A nanobody against a DUF982 domain-containing protein

The site on this DUF982 domain-containing protein poses a problem of mixed chemistry. Its helices present leucine, phenylalanine and alanine among acidic and basic side chains, so a binder must cover nonpolar surface without stranding charges away from water.

Target sequence: MMKRDPFDPKDLILESYRIEGITEGECRSIFLDWALSLPDSEDTQGAVAKLLGLYAAENPDHPMTKVLSEAQQAAARPKRRGGWRSRPRDLQ

Starting nanobody (VHH): QLQLVESGGGLVQAGGSLRLSCTASGSAYYMGWFRQGPGKEREFVAVISVEEGYIYYVDSVKGRFTISRDNAKNTLYLQMNSLKSEDTAVYYCAALTLDYDINSYWGKGTRVTVSS

In silico complex, binder last:
């Protein structure tokens, strides 16, 4: 009997590695479904790290590995808080 | 703390249409819709990546529902056409941010009832 990992409910990430010929676009769609479906009790960034630990070494060039790595890198980037689309004034 | 406010739910006859809206209080990288029908667990409906515009739907709504976003208004939409009784649910707006961590946010939901 296989137990589901709590950081991959419904085995969405696991199944993406099993699909022959899966595309990067399909992997991005599956990642978005996974991330938004993860239970509130789970640490999503921690879950990404665990999934990379499970799959990346055996699947270094797989499109889902690229998607997970991209999300991990984007989450680590500093971002200014406050209004989005703030612009410099054209007067000084 | 990102805030999400849904609107547009209501009572509609089968075959009809509704448009749901979700206004966010700030930036998100991904936004989407989930729903919870009577006696069921919450399920995925649709998602959009805000910057890249990638879109994905659950199979049961493909061809009937359209997710879209107005970046200037920071508002997410779900156009629901050809509604069926099994679409009856509370619809929740959801968002994912990638600021320093990956965080999920949920709205309070808007009820959609499809009568036959």
């Amino acid at each position: 009997m296989m137990k589901r990992d709590p950081f991959d409910p419904k085995d969405l990430i696991l199944e993406s590695y099993r699909i022959e010929g899966i595309t990067e676009g399909e992997c991005r769609s599956i990642f978005l479904d996974w991330a938004l479906s993860l239970p509130d009790s789970e640490d999503t960034q921690g879950a990404v790290a665990k999934l990379l630990g499970l799959y990346a070494a055996e699947n270094p060039d797989h499109p889902m590995t690229k998607v997970l790595s991209e999300a991990q890198q984007a989450a680590a980037r500093p971002k200014r808080r406050g209004g989005w689309r703030s612009r410099p004034r054209d007067l000084q | 703390q990102l805030q999400l406010v849904e609107s547009g739910g209501g009572l509609v006859q089968a075959g009809g249409s509704l448009r749901l809206s979700c206004t966010a209080s700030g930036s998100a990288y991904y936004m989407g819709w989930f729903r919870q029908g009577p006696g069921k667990e919450r399920e995925f409906v649709a998602v959009i990546s805000v910057e890249e515009g990638y879109i994905y739907y659950v199979d049961s709504v493909k061809g009937r529902f359209t997710i879209s976003r107005d970046n200037a208004k920071n508002t997410l939409y779900l156009q629901m056409n050809s509604l069926k009784s099994e679409d009856t649910a509370v619809y929740y707006c959801a968002a994912l941010t990638l600021d320093y961590d990956i965080n999920s946010y949920w709205g309070k939901g808007t009820r959609v009832t499809v009568s036959s």

Every structure and binding effect described here is computed, not measured. Numbering runs sequentially along each chain, not by an antibody scheme, and residues belong to the nanobody unless marked as the target's. Each mutant is made from, and compared with, the best design so far, called the working design.

1. Tyr54→Phe with Ser104→Gly is predicted to be affinity-enhancing. Without its hydroxyl, the ring at 54 still lies against target Arg28 and adds target Gly25, while Tyr56 picks up target Glu26. Position 104 merely trades a glancing contact with target Ala35 for one with target Leu36. The aromatic rings may sit better on this helix, although neither substitution can take sole credit. Both are carried forward.

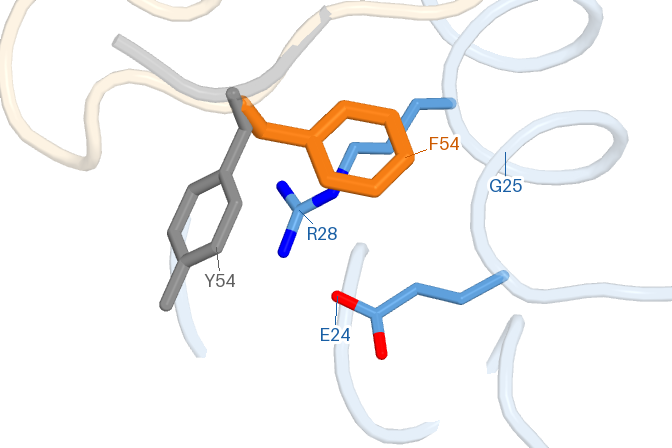
Tyr54→Phe near target Glu24, Gly25 and Arg28, with the old binder laid onto the new pose, the old side chain gray, the new one orange and target residues blue. Throughout, dashed lines are the polar contacts of just the one model drawn; the text goes by what most predictions agree on, which may be fewer bonds.

2. Tyr56→His with Asp99→Trp is likely a setback for predicted binding. Tyr56 spans target Gly25, Glu26 and Ser29, whereas the smaller imidazole no longer reaches the serine. Position 99 has no lasting contact with either side chain, which makes 56 the likelier cause. Neither substitution is kept.

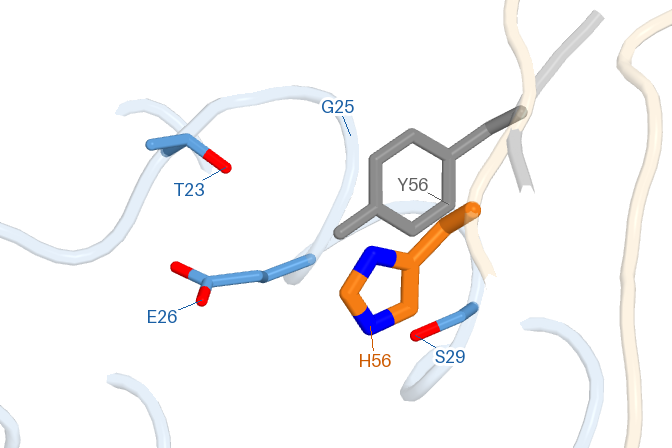
Tyr56→His beside target Thr23, Gly25, Glu26 and Ser29.

3. Leu96→Gln with Asp101→Pro is expected to be detrimental to binding. Leu96 rests on target Phe31, Leu32 and Ala35; glutamine loses the target leucine and brings an amide onto a nonpolar patch, plausibly at a cost in desolvation. Proline gives up the aspartate's faint contacts with target Gln45 and Ala75. The nanobody shifts and, despite a new salt bridge from Arg42 to target Asp33, the mutant is dropped.

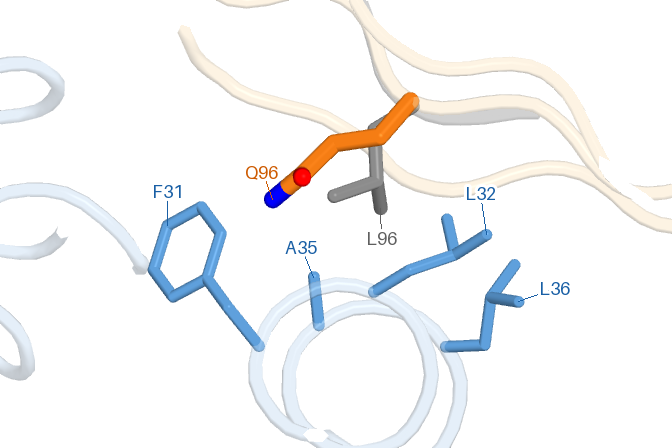
Leu96→Gln with target Phe31, Leu32, Ala35 and Leu36.

4. Tyr30→Trp with Ile102→Val is predicted to reduce affinity sharply. In the working design, Tyr30 hydrogen-bonds to target Arg28 and lies against it and target Phe31, while Ile102 meets target Thr44 and Ala75. The mutant cannot be placed reliably on the target, so there are no new contacts to explain the loss. Both substitutions are discarded.

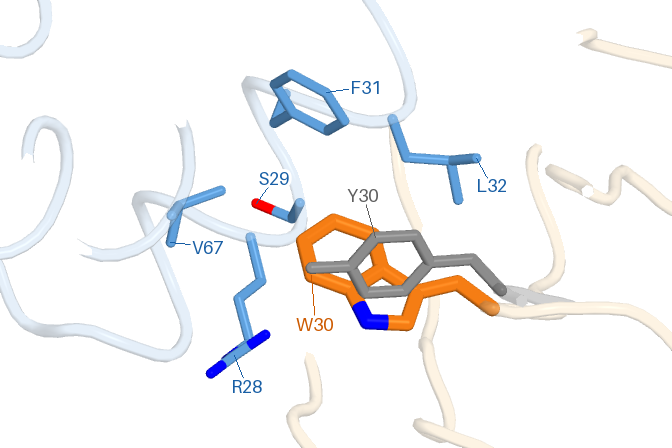
Tyr30→Trp with target Arg28, Ser29, Phe31, Leu32 and Val67.

5. With Asp101→Gly and Ile102→Leu, the modelled grip on the target tightens. Leucine keeps the contacts with target Thr44 and Ala75, glycine only grazes target Gln45, and Tyr29 gains target Ala71. Removing a carboxylate near target Asp43 may help, as may a more flexible loop or the different branching of leucine. The pair enters the working design.

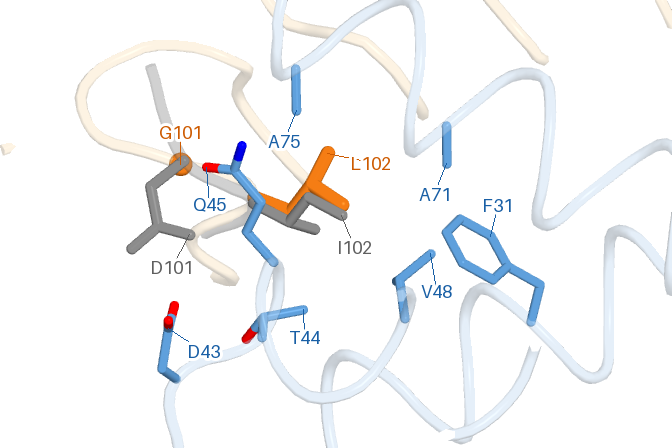
Ile102→Leu and Asp101→Gly near target Asp43, Thr44, Gln45, Ala71 and Ala75.

6. Set against the working design, Tyr30→Phe shows far inferior computed binding. The ring still meets target Phe31 and Leu32, but both the hydrogen bond and the packing with target Arg28 disappear. The pose moves, bringing Ser27 onto target Gly83 and Arg42 close to the like charge of target Lys10. The hydroxyl probably helps hold this ring in register, and tyrosine stays.

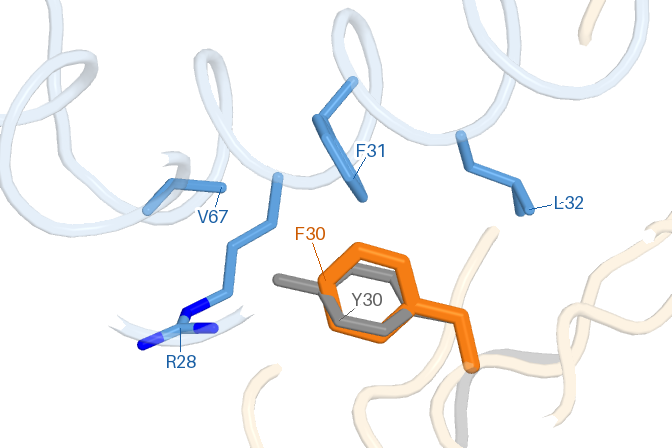
Tyr30→Phe among target Arg28, Phe31, Leu32 and Val67.

7. Ala28→Thr with Asn103→Lys is computed to be affinity-enhancing. Where asparagine had no stable partner, the longer lysine donates a hydrogen bond to the backbone of target Asp40, in an acidic stretch that should welcome a cation. Position 28 makes no persistent contact before or after, so lysine is the more plausible contributor, though it is not tested alone. Both are kept.

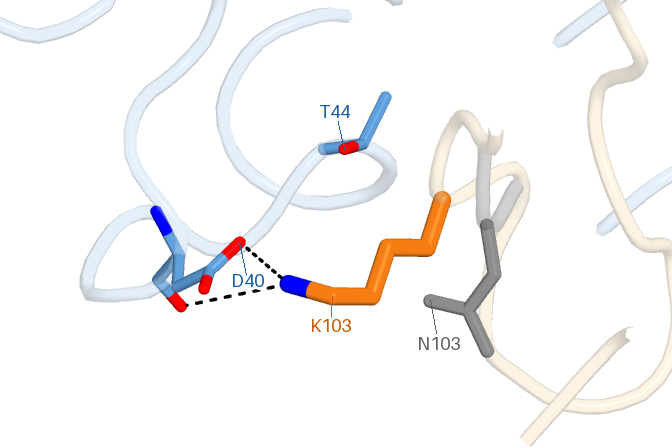
Asn103→Lys with target Asp40 and Thr44.

8. Tyr29→Trp with Leu98→Arg is likely a major setback for modelled binding. Tryptophan retains target Ala71 and Ala74 and adds target Phe31, but forfeits tyrosine's hydrogen bonds to the backbone of target Glu70 and Ala71. Arginine contacts target Ala74 as leucine did. In the altered pose, Leu96 leaves target Leu32, Lys103 loses its hydrogen bond, and Arg42 pairs with target Asp33 while approaching target Lys10. The working design is unchanged.

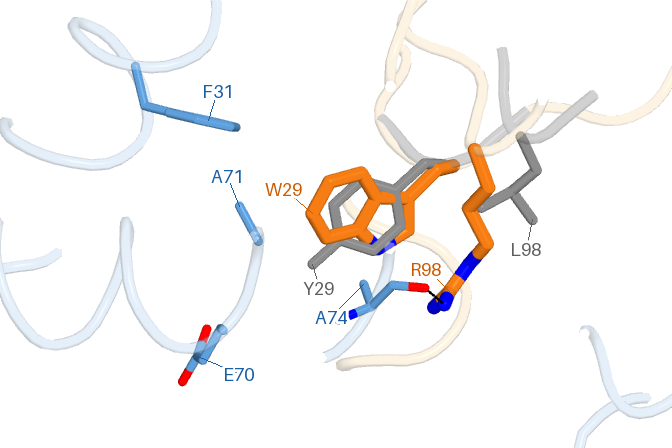
Tyr29→Trp and Leu98→Arg near target Phe31, Glu70, Ala71 and Ala74, with the old binder laid onto the new pose.

9. Tyr56→Lys is expected to be detrimental to binding. Lysine stays against target Gly25 and Glu26, but forms no salt bridge with the glutamate and, like histidine, misses target Ser29. This surface seems to reward the reach of a broad ring more than a complementary charge, so Tyr56 remains.

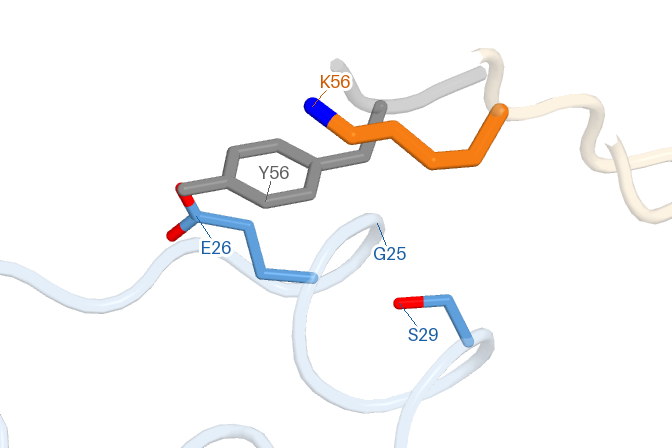
Tyr56→Lys beside target Gly25, Glu26 and Ser29.

10. Tyr29→Ile with Phe54→Gln is predicted to reduce affinity greatly. Glutamine looks well accommodated, hydrogen-bonding to target Glu24 and Arg28, and Val47 gains target Ser29. Isoleucine, however, keeps none of Tyr29's contacts, and Tyr30 comes off target Leu32. Those losses presumably outweigh polar bonds that must compete with water. The pair is dropped.

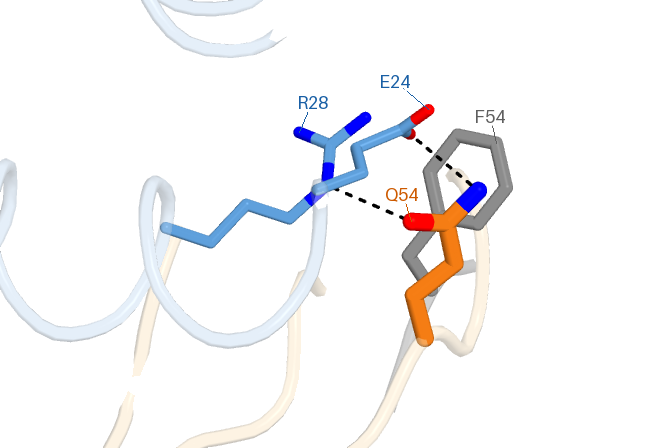
Phe54→Gln with target Glu24 and Arg28.

11. With Tyr29→Phe and Leu102→Ser, the predicted grip loosens markedly. Phenylalanine still covers target Ala71 and Ala74 but has no hydroxyl for the backbone there. Ser102 makes a main-chain hydrogen bond with target Thr44, yet sheds leucine's packing against target Thr44, Ala71 and Ala75. The nanobody moves, and Leu96, Gly101 and Lys103 each lose an interaction. Either substitution could be responsible, and neither is kept.

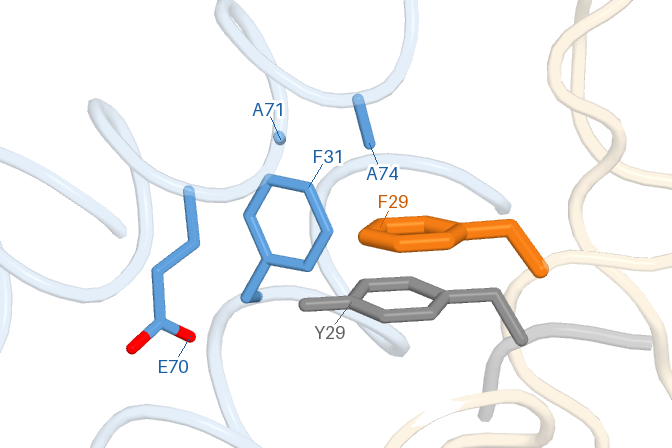
Tyr29→Phe with target Phe31, Glu70, Ala71 and Ala74.

12. Thr97→Ser gives computed binding superior to that of the working design. Neither side chain holds a contact with the target, so the contacts do not explain the gain. Losing the β-branch might let the loop settle more easily, but that is conjecture. Ser97 is carried forward.

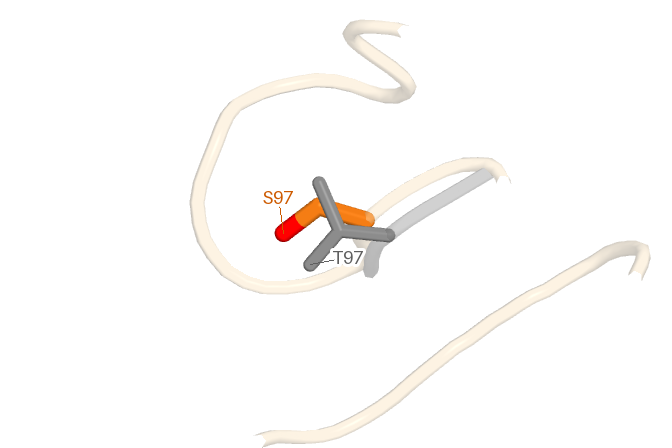
Thr97→Ser, with no target residue close enough to be drawn.

13. Tyr30→Ile with Glu52→Lys is predicted to be roughly affinity-neutral. Isoleucine loses the hydrogen bond and only brushes target Arg28 and Leu32, while lysine removes a like-charge pairing with target Glu70, which it scarcely contacts. Relief at 52 may offset a loss at 30, or isoleucine may simply be better tolerated than phenylalanine. Either way, the Tyr30 hydroxyl is not indispensable in every setting. The working design stands.

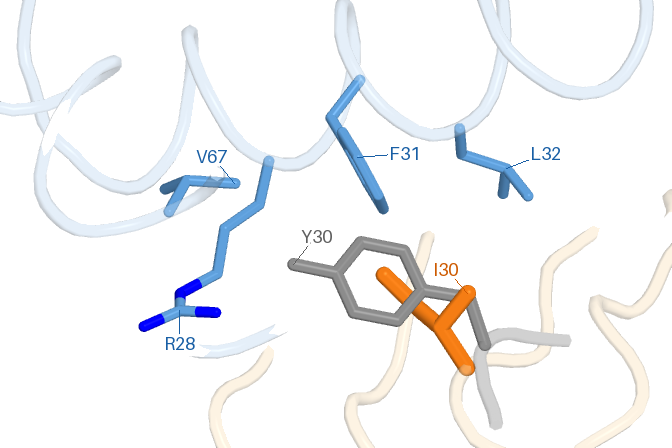
Tyr30→Ile among target Arg28, Phe31, Leu32 and Val67.

14. Tyr29→Arg with Glu52→Asn is likely a severe setback for predicted affinity. Arginine hydrogen-bonds to the backbone of target Glu70 instead of target Ala71 and no longer covers target Ala71 and Ala74, while asparagine disengages from target Glu70. Phe54 and Leu96 gain contacts, but Tyr30 loses target Leu32 and Gly101 its bond to target Gln45. A donor without the ring's packing appears insufficient at 29, and the pair is discarded.

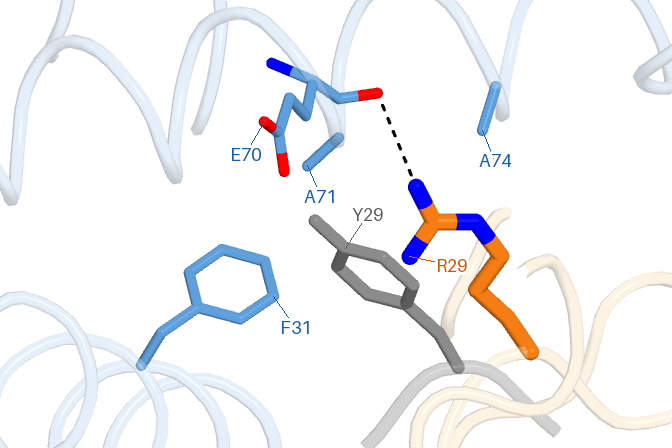
Tyr29→Arg with target Phe31, Glu70, Ala71 and Ala74.

15. Ser49→Leu is expected to be about neutral for binding. Serine has no regular partner, and leucine only skims target Arg28 and Glu70, probably burying too little to matter. Tyr29 regains a bond to the backbone of target Glu70 as Glu52 stops packing against that residue. The substitution is not adopted.

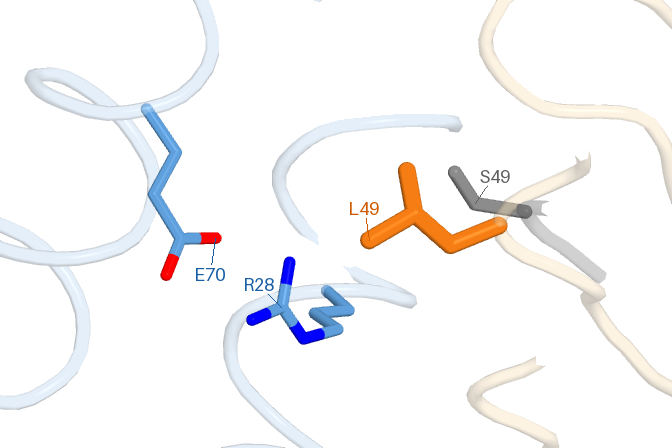
Ser49→Leu near target Arg28 and Glu70.

16. Gly32→Arg with Tyr56→Gly is predicted to reduce affinity substantially. Where Gly32 lightly met target Leu32, arginine forms a salt bridge with target Asp33, but the pose changes and Phe34 loses target Leu32, Asp33 and Leu36. Glycine at 56 also surrenders all of tyrosine's contacts. Crowding at 32 and the missing ring at 56 may both contribute, and neither substitution is kept.

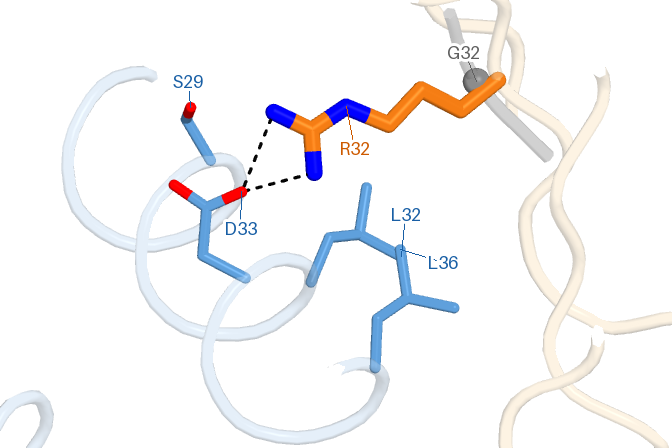
Gly32→Arg with target Ser29, Leu32, Asp33 and Leu36.

The best design overall is mutant 12, which carries Ala28→Thr, Tyr54→Phe, Thr97→Ser, Asp101→Gly, Ile102→Leu, Asn103→Lys and Ser104→Gly. Its predicted binding is far better than that of the starting nanobody, and its interface is modelled with confidence.

Final sequence: QLQLVESGGGLVQAGGSLRLSCTASGSTYYMGWFRQGPGKEREFVAVISVEEGFIYYVDSVKGRFTISRDNAKNTLYLQMNSLKSEDTAVYYCAALSLDYGLKGYWGKGTRVTVSS

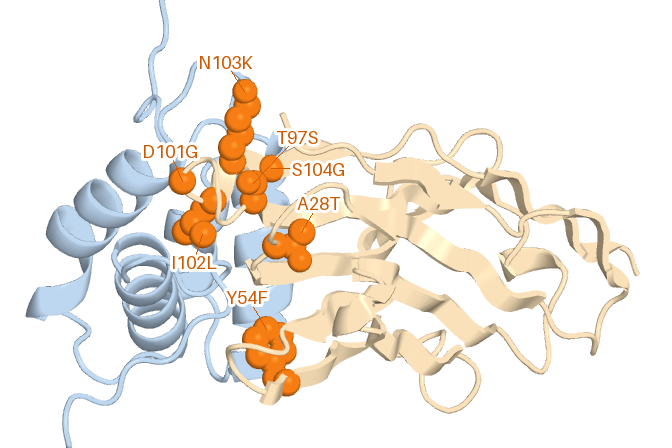
The whole final complex, with the target pale blue, the binder pale orange and the side chains that differ from the start as orange spheres.

The predictions favor a nonpolar center, with Phe34, Val47, Ala94, Leu96 and Trp106 covering target Phe31, Leu32, Ala35 and Leu36, and with Leu102 against target Thr44, Ala71 and Ala75. Around it they favor particular aromatics. Tyr29 combines packing on alanines with a hydrogen bond to the target backbone, and every mutant replacing it fares far worse, although each carries a second substitution. Tyr30 engages target Arg28 and is much preferred to phenylalanine, Phe54 rests on the same arginine, and Tyr56 reaches from target Gly25 to Ser29.

In the long binding loop, the favored design has serine at 97, glycine at 101 bonded to the backbone of target Gln45, and lysine at 103 reaching the backbone of target Asp40. Elsewhere, Glu51 forms a salt bridge with target Arg77 that no mutant tests. The predictions argue against polar replacements for Leu96 or Leu102, probably against bulk at 32, and against trading established packing for a new salt bridge or hydrogen bond.